Mutating a nanobody against YtxJ

The target was the bacillithiol system redox-active protein YtxJ from Bacteroidota.

Target sequence: MDFFDFSPSISLEDIEKRSEKRRQIILKHSTRCIISSMALRNLTQCDAEADCWVLDLLNHRELSNEISVRYQITHQSPQIILLHHGEVQLSASHEQITCELLTKDYGQ

Starting nanobody, numbered sequentially along the chain: EVQLVESGGGLVQPGGSLRLSCAASGRSISRYNTAWFRQAPGQEREFVAGIIGSRGTTLYADSVRGRFTNSRDNSKNTLYLQMNSLRAEDTAVYYCAAGPNIRGLTGFPPSLYLYWGQGTLVTVSS

This is the structural model for those sequences.
């Protein structure tokens, strides 16, 4: 799994386009939260084929709100949103952010 | 999971040298950002030196620049910190740390170091 800083210079449209070739994960991350650090640790140990965009919630509140509105997913911290072929395939929050979720076949 | 074990600490006179090692296991250290931190009694943990990603770009705190050399041996899955011209203010417990290589991020925020060693004590005293 490859990790990228999700800065405001990256649009959600760009991530959706990237999801045509490779699964894209948005990780809402708080540097002040131990549960968020555990979620990032779980993903760092995961060999799933995906790109993970790490969004720093302390510095990017507006982008976090845009994500919630665009995908109609209530904000939580930490939270992942998995995109593939321009569509949300799953979301998970808190201790439910696991590598097992990313190794399942969601085409069923 | 990554496990980190520091070694090489000890007592040294001012102006002396020490080489710290950090043996990693579980995963290849070349996939991580790595750093050395130190903590003196009553002080907060401070950044000493770091290595970014596969390019092996090194960063140093101003207080150690020119005296310390940070390196990585991927074949041994080990990090090294060569400390020269040691001073009394270098006395601390030294920690090895690793975290995900996040592309586009230019700093070493402490919260992104997810794996830490137990520490090795360096004492610089006459």
């Amino acid at each position: 799994m490859d990790f990228f800083d999700f800065s405001p210079s990256i649009s959600l449209e760009d991530i959706e386009k990237r999801s045509e070739k490779r699964r894209q994960i948005i990780l809402k991350h708080s540097t002040r939260c131990i549960i968020s650090s555990m979620a990032l640790r779980n993903l760092t140990q995961c060999d799933a084929e995906a790109d993970c965009w790490v969004l720093d919630l302390l510095n990017h509140r507006e982008l976090s709100n845009e994500i919630s509105v665009r995908y109609q997913i209530t904000h939580q911290s930490p939270q992942i949103i998995l995109l593939h072929h321009g569509e949300v395939q799953l979301s998970a929050s808190h201790e439910q952010i696991t590598c097992e979720l990313l190794t399942k076949d969601y085409g069923q | 999971e990554v496990q980190l074990v520091e070694s090489g600490g000890g007592l040294v006179q001012p102006g002396g040298s020490l080489r710290l090692s950090c043996a990693a296991s579980g995963r290849s250290i070349s996939r991580y950002n790595t750093a050395w931190f130190r903590q003196a009694p009553g002080q907060e943990r401070e950044f000493v030196a770091g290595i970014i990603g596969s390019r092996g770009t090194t960063l140093y705190a101003d207080s150690v620049r020119g005296r310390f050399t940070n390196s990585r041996d991927n074949s041994k899955n080990t990090l090294y910190l060569q400390m020269n011209s040691l001073r009394a203010e270098d006395t601390a417990v030294y920690y090895c740390a690793a975290g995900p290589n996040i592309r586009g991020l230019t700093g070493f925020p402490p919260s992104l170091y997810l794996y830490w060693g137990q520490g090795t004590l360096v004492t610089v005293s006459s």

All structures and binding outcomes here were predictions, with no experiment behind them.

The first variant carried R31Y in CDR1, where the arginine only grazed target D47. Predicted recognition of the target was poorer than in the starting design, which remained the current lead. The tyrosine could not be placed reliably. Losing a positive charge near an acidic residue may have mattered, although so marginal a contact explained little.

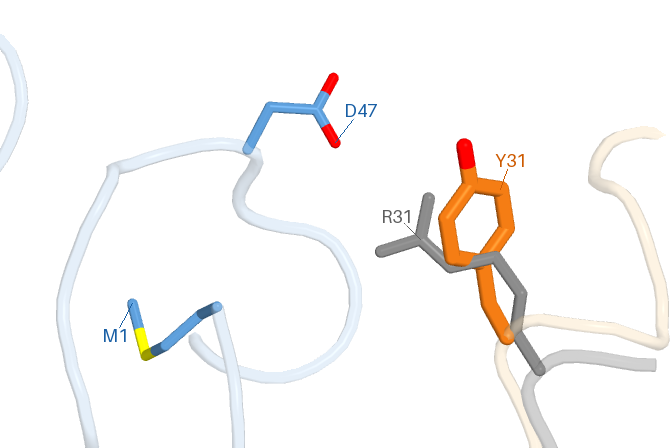
R31Y near target M1 and D47, with the old side chain gray, the new one orange and target residues blue. These views use one predicted model apiece and draw its polar contacts as dashes; the text counts only contacts that most of the models share.

L114K changed a CDR3 leucine that rested against target L40 and R41 and hydrogen bonded to R41 through its backbone. The prediction placed it far below the current lead. No dependable binding geometry emerged, but lysine probably suited this helical patch badly, bringing a charge next to a leucine and a positively charged arginine.

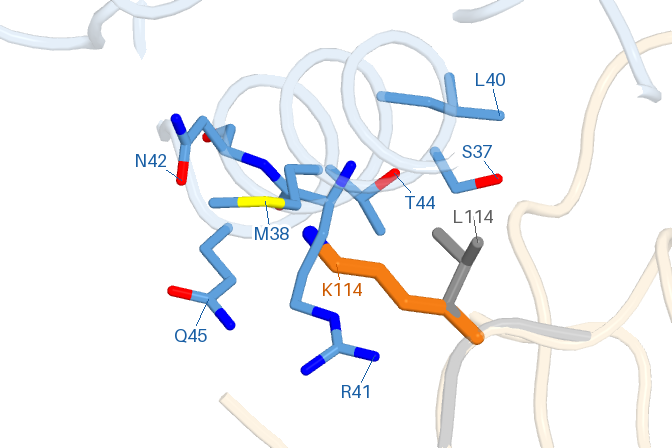
L114K laid onto the earlier design's pose, with target residues including L40, R41 and T44.

R103L replaced a CDR3 arginine that lay against target D2 and F4, formed a salt bridge with D2, and made backbone-to-backbone hydrogen bonds with target F3 and D5. Predicted affinity declined sharply. The modelled complex was too uncertain to read contacts from. Leucine could not have kept the salt bridge, though that need not have been the whole cause.

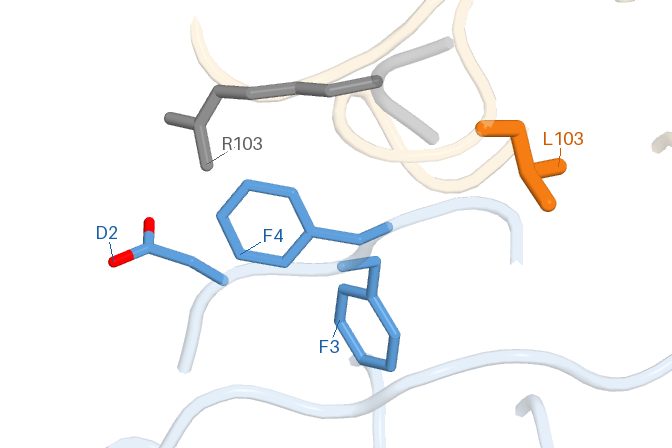
R103L superimposed on the earlier pose, beside target D2, F3 and F4.

The next variant combined R103I at that position with Y115T, also in CDR3, where the tyrosine leaned on target R41 and hydrogen bonded to target Q45. With both introduced, the modelled interaction persisted at about the same strength, and the lead was kept. I103 lost the salt bridge but retained the backbone bonds and the contact with target F4. T115 hardly reached target R41, and binder R27 and Y32 stopped packing against target Q45 and T44, respectively. A charge at 103 was therefore dispensable in this setting. Beta-branched isoleucine may have favored the extended backbone that pairs with the target strand, but the two mutations' effects could not be separated.

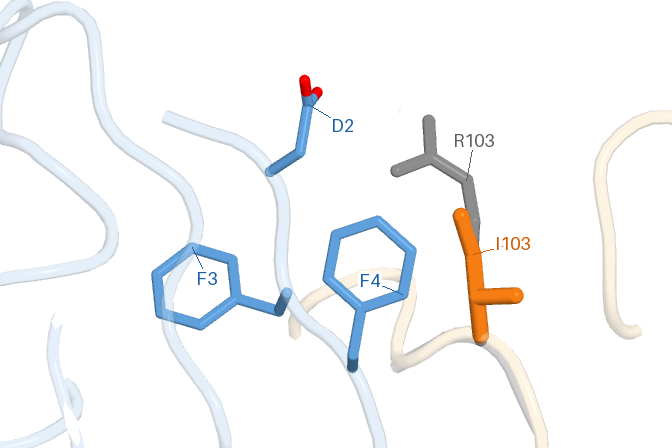
R103I with target D2, F3 and F4.

R103S put a small polar residue in place of the same arginine, the partner of target D2 and F4. The computed consequence for complex formation was a large loss. There was no trustworthy pose to inspect. Serine offered neither arginine's charge nor isoleucine's bulk and strand preference, which may have left the backbone pairing unsupported.

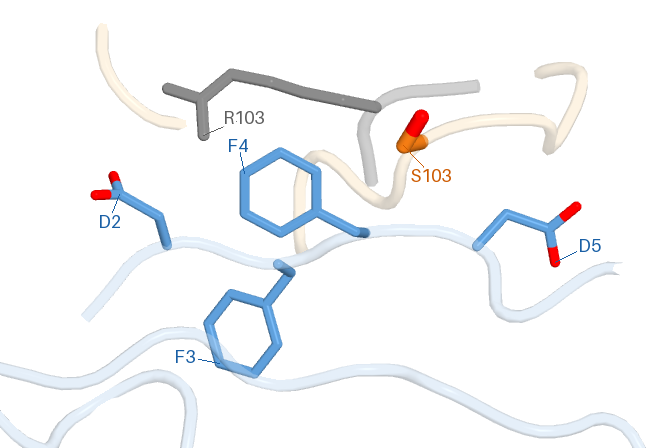
R103S overlaid on the earlier pose, with target D2, F3, F4 and D5.

G104L added a side chain to the neighboring CDR3 glycine, which only brushed target D5. This was expected to weaken binding greatly. The leucine's position remained uncertain. Glycine permits backbone angles and tight spaces that other residues tolerate poorly, so its value may have lain in shaping the loop.

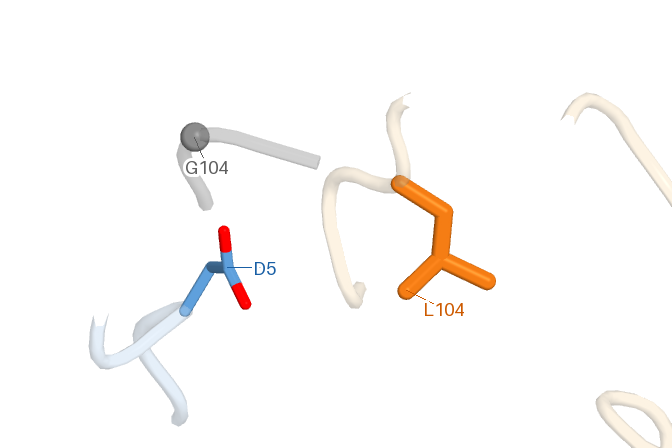
G104L placed on the earlier pose, next to target D5.

P100G and Y115P were made together in CDR3. The proline had nestled against target F3, L40 and T44, and the tyrosine had contacted target R41 and Q45. Predicted recognition was much poorer than in the current lead, and no reliable arrangement was found. Glycine would remove packing surface and loosen the loop, while a new proline would constrain it elsewhere. Either could have been responsible.

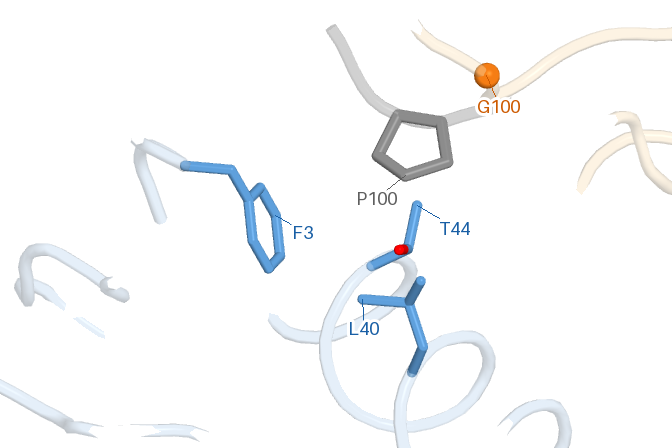
P100G laid onto the earlier pose, with target F3, L40 and T44.

L105N changed a CDR3 leucine that lay against target D5. The calculation put it below the current lead. Asparagine kept only a glancing contact with D5, suggesting that leucine's larger packing surface was more useful here than a polar amide, even beside an acidic residue.

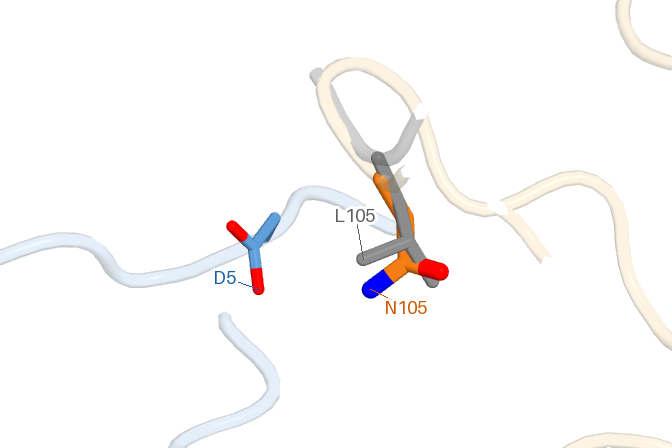
L105N beside target D5.

I102V removed a single carbon from a CDR3 isoleucine that packed along target F3, F4 and D5. Predicted affinity fell steeply, and the valine could not be located with confidence. Since valine is also hydrophobic and beta-branched, the likeliest reading was that isoleucine's extra reach mattered against this phenylalanine-rich strand.

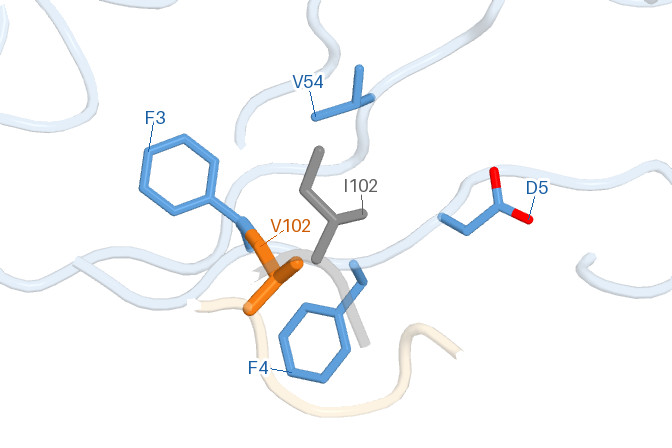
I102V with target F3, F4, D5 and V54.

L114Y substituted an aromatic ring for the CDR3 leucine on target L40 and R41. Once it was introduced, the modelled interaction weakened, though less than with lysine. Its contacts could not be trusted. Tyrosine may have preserved some hydrophobic character while fitting the helix surface less well than leucine.

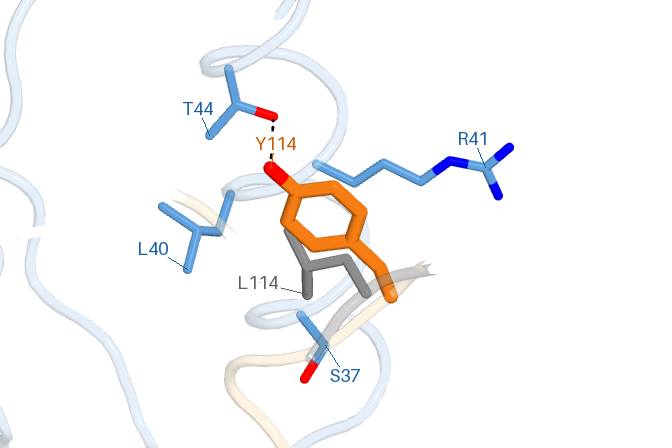
L114Y with target S37, L40, R41 and T44.

R103K and G104Y altered adjacent CDR3 residues, the arginine that bridged to target D2 and the glycine that skimmed target D5. The predicted result was a large loss in complex formation, with no credible pose. Lysine retained the charge, and G104L had already fared badly, so the glycine replacement was the stronger suspect, although this pair could not establish that.

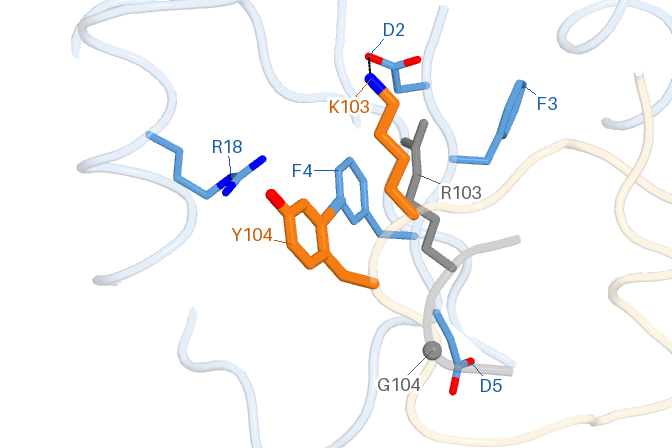
R103K and G104Y with target D2, F3, F4, D5 and R18.

Y32L in CDR1 came with I102N in CDR3. The tyrosine had rested on target T44, and the isoleucine on target F3, F4 and D5. Together they were expected to weaken binding severely. Neither new residue could be placed reliably. A polar amide seemed a poor match for the phenylalanines, consistent with the sensitivity seen in I102V, but losing the tyrosine ring may also have contributed.

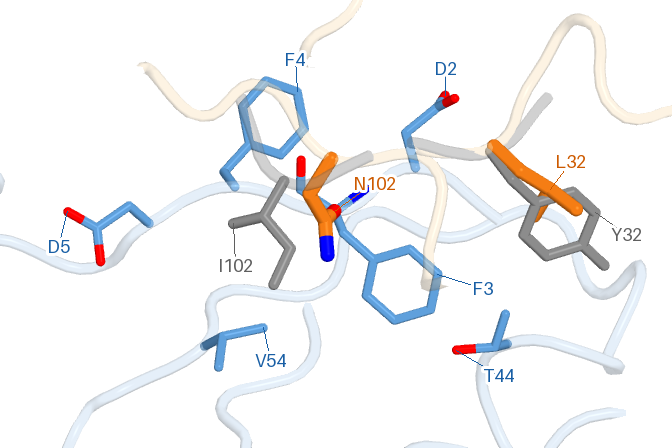
I102N and Y32L overlaid on the earlier pose, with target residues including F3, F4, D5 and T44.

P100H replaced the CDR3 proline that touched both the target strand at F3 and the target helix at L40 and T44. The prediction ranked it far below the current lead and left the binding geometry unresolved. Histidine is larger and more polar and lacks proline's backbone restraint, so both fit and loop shape may have suffered.

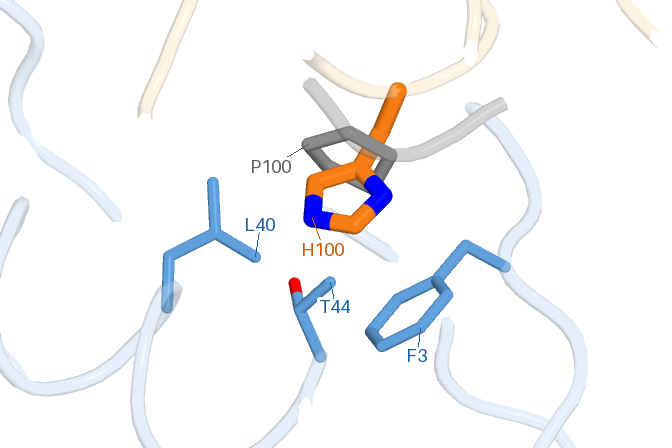
P100H superimposed on the earlier pose, with target F3, L40 and T44.

R27N was paired with L114Y, which again replaced the leucine on target L40 and R41. In CDR1, R27 had formed a salt bridge with target D47, lain against target Q45 and hydrogen bonded to its backbone. Predicted affinity declined greatly, and no dependable complex emerged. The drop exceeded that of L114Y alone, suggesting an added cost from the shorter, neutral asparagine.

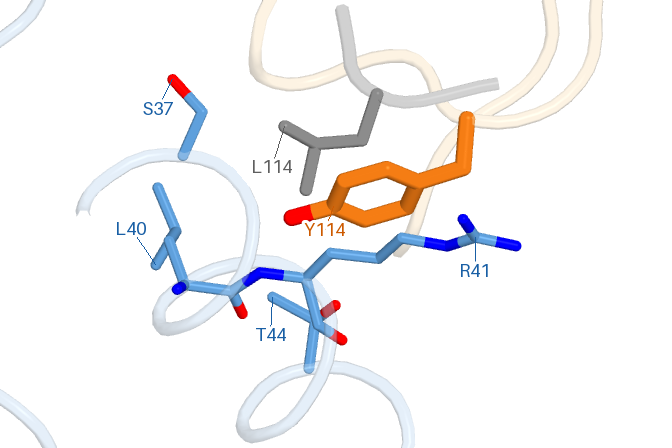
L114Y in the double mutant, with target S37, L40, R41 and T44.

S111P changed a CDR3 serine that sat against T31 in a target loop. With proline in place, the modelled interaction strengthened, and this variant became the current lead. P111 still packed against T31, so no new partner explained the gain. Following binder P110, a second proline may have stiffened CDR3 in a shape suited to the target.

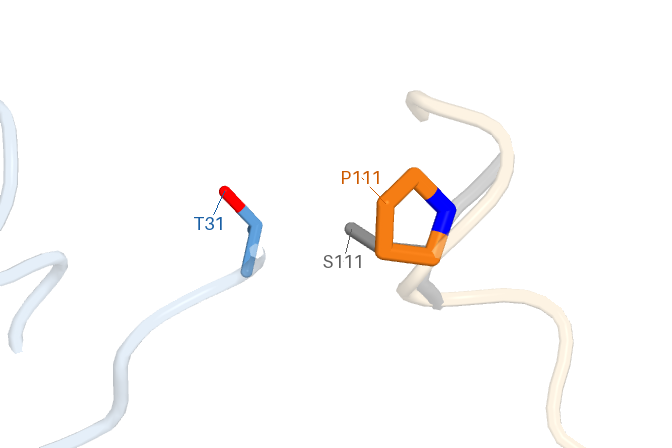
S111P beside target T31.

R103M, made on the lead now carrying P111, replaced the arginine that contacted target D2 through D5. The computed effect on complex formation was a large loss, and the methionine's contacts were uncertain. Like leucine and serine, it had neither a positive charge nor beta-branching, and a long side chain alone was apparently insufficient.

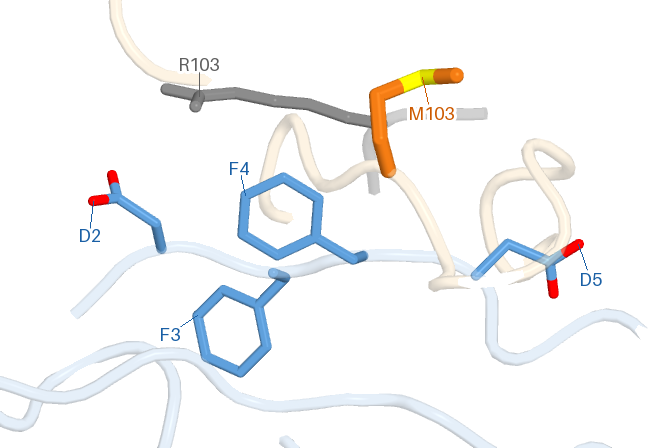
R103M laid onto the earlier pose, with target D2, F3, F4 and D5.

R103K and Y115F were combined on the same lead, changing the arginine paired with target D2 and the tyrosine that met target R41 and hydrogen bonded to target Q45. The pair was expected to improve binding, and both were carried forward. K103 kept the salt bridge, the backbone bonds and the contact with target F4. F115 gave up the hydrogen bond but packed against target R41, T44 and Q45, while binder V2 gained a backbone hydrogen bond to Q45. Dropping the hydroxyl may have let the ring settle along the helix while lysine preserved arginine's role, but neither mutation was tested alone.

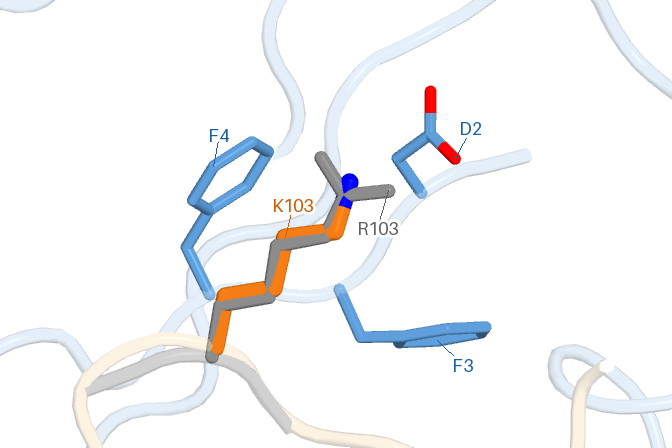
R103K with target D2, F3 and F4.

The best design overall carried R103K, S111P and Y115F: EVQLVESGGGLVQPGGSLRLSCAASGRSISRYNTAWFRQAPGQEREFVAGIIGSRGTTLYADSVRGRFTNSRDNSKNTLYLQMNSLRAEDTAVYYCAAGPNIKGLTGFPPPLYLFWGQGTLVTVSS

It was predicted to bind far better than the starting nanobody, with moderate confidence in the modelled interface. That model also showed salt bridges from binder E1, in the framework, to target R41 and from binder R31 to target D2, plus a hydrogen bond from binder Y32 to the backbone of target T44.

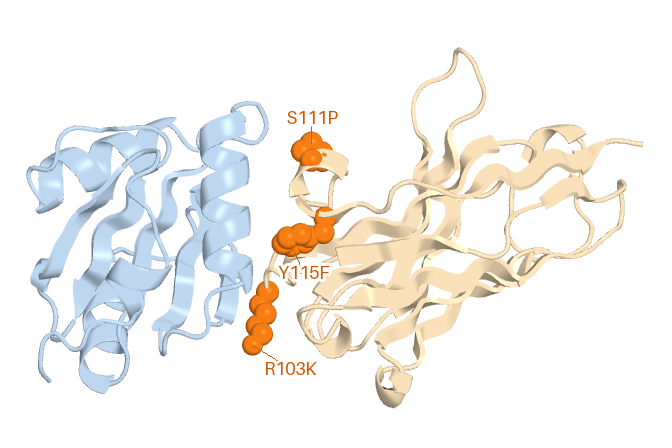
The whole final complex, with the target pale blue, the binder pale orange and side chains that differ from the start as orange spheres.

Taken together, the predictions favored a binder whose CDR3 paired with the target strand from D2 to D5 while covering the target helix from L40 to Q45. Along the strand, they preferred isoleucine at binder position 102, glycine at 104 and leucine at 105. Position 103 supplied backbone hydrogen bonds, with lysine or arginine adding a salt bridge to target D2. Isoleucine was tolerated there alongside Y115T, whereas leucine, serine and methionine were strongly disfavored.

Toward the helix, the predictions favored compact proline at binder position 100, leucine at 114 and, in company with K103, phenylalanine at 115. Proline at 111 was preferred over serine against target T31. In CDR1, they supported keeping R27 and R31 near the target's acidic residues and Y32 on target T44, though only R31 was changed alone. The clearest things to avoid were a shorter side chain at 102, bulk at 104, histidine at 100 and a positive charge at 114, with smaller predicted penalties for tyrosine at 31 or 114 and asparagine at 105.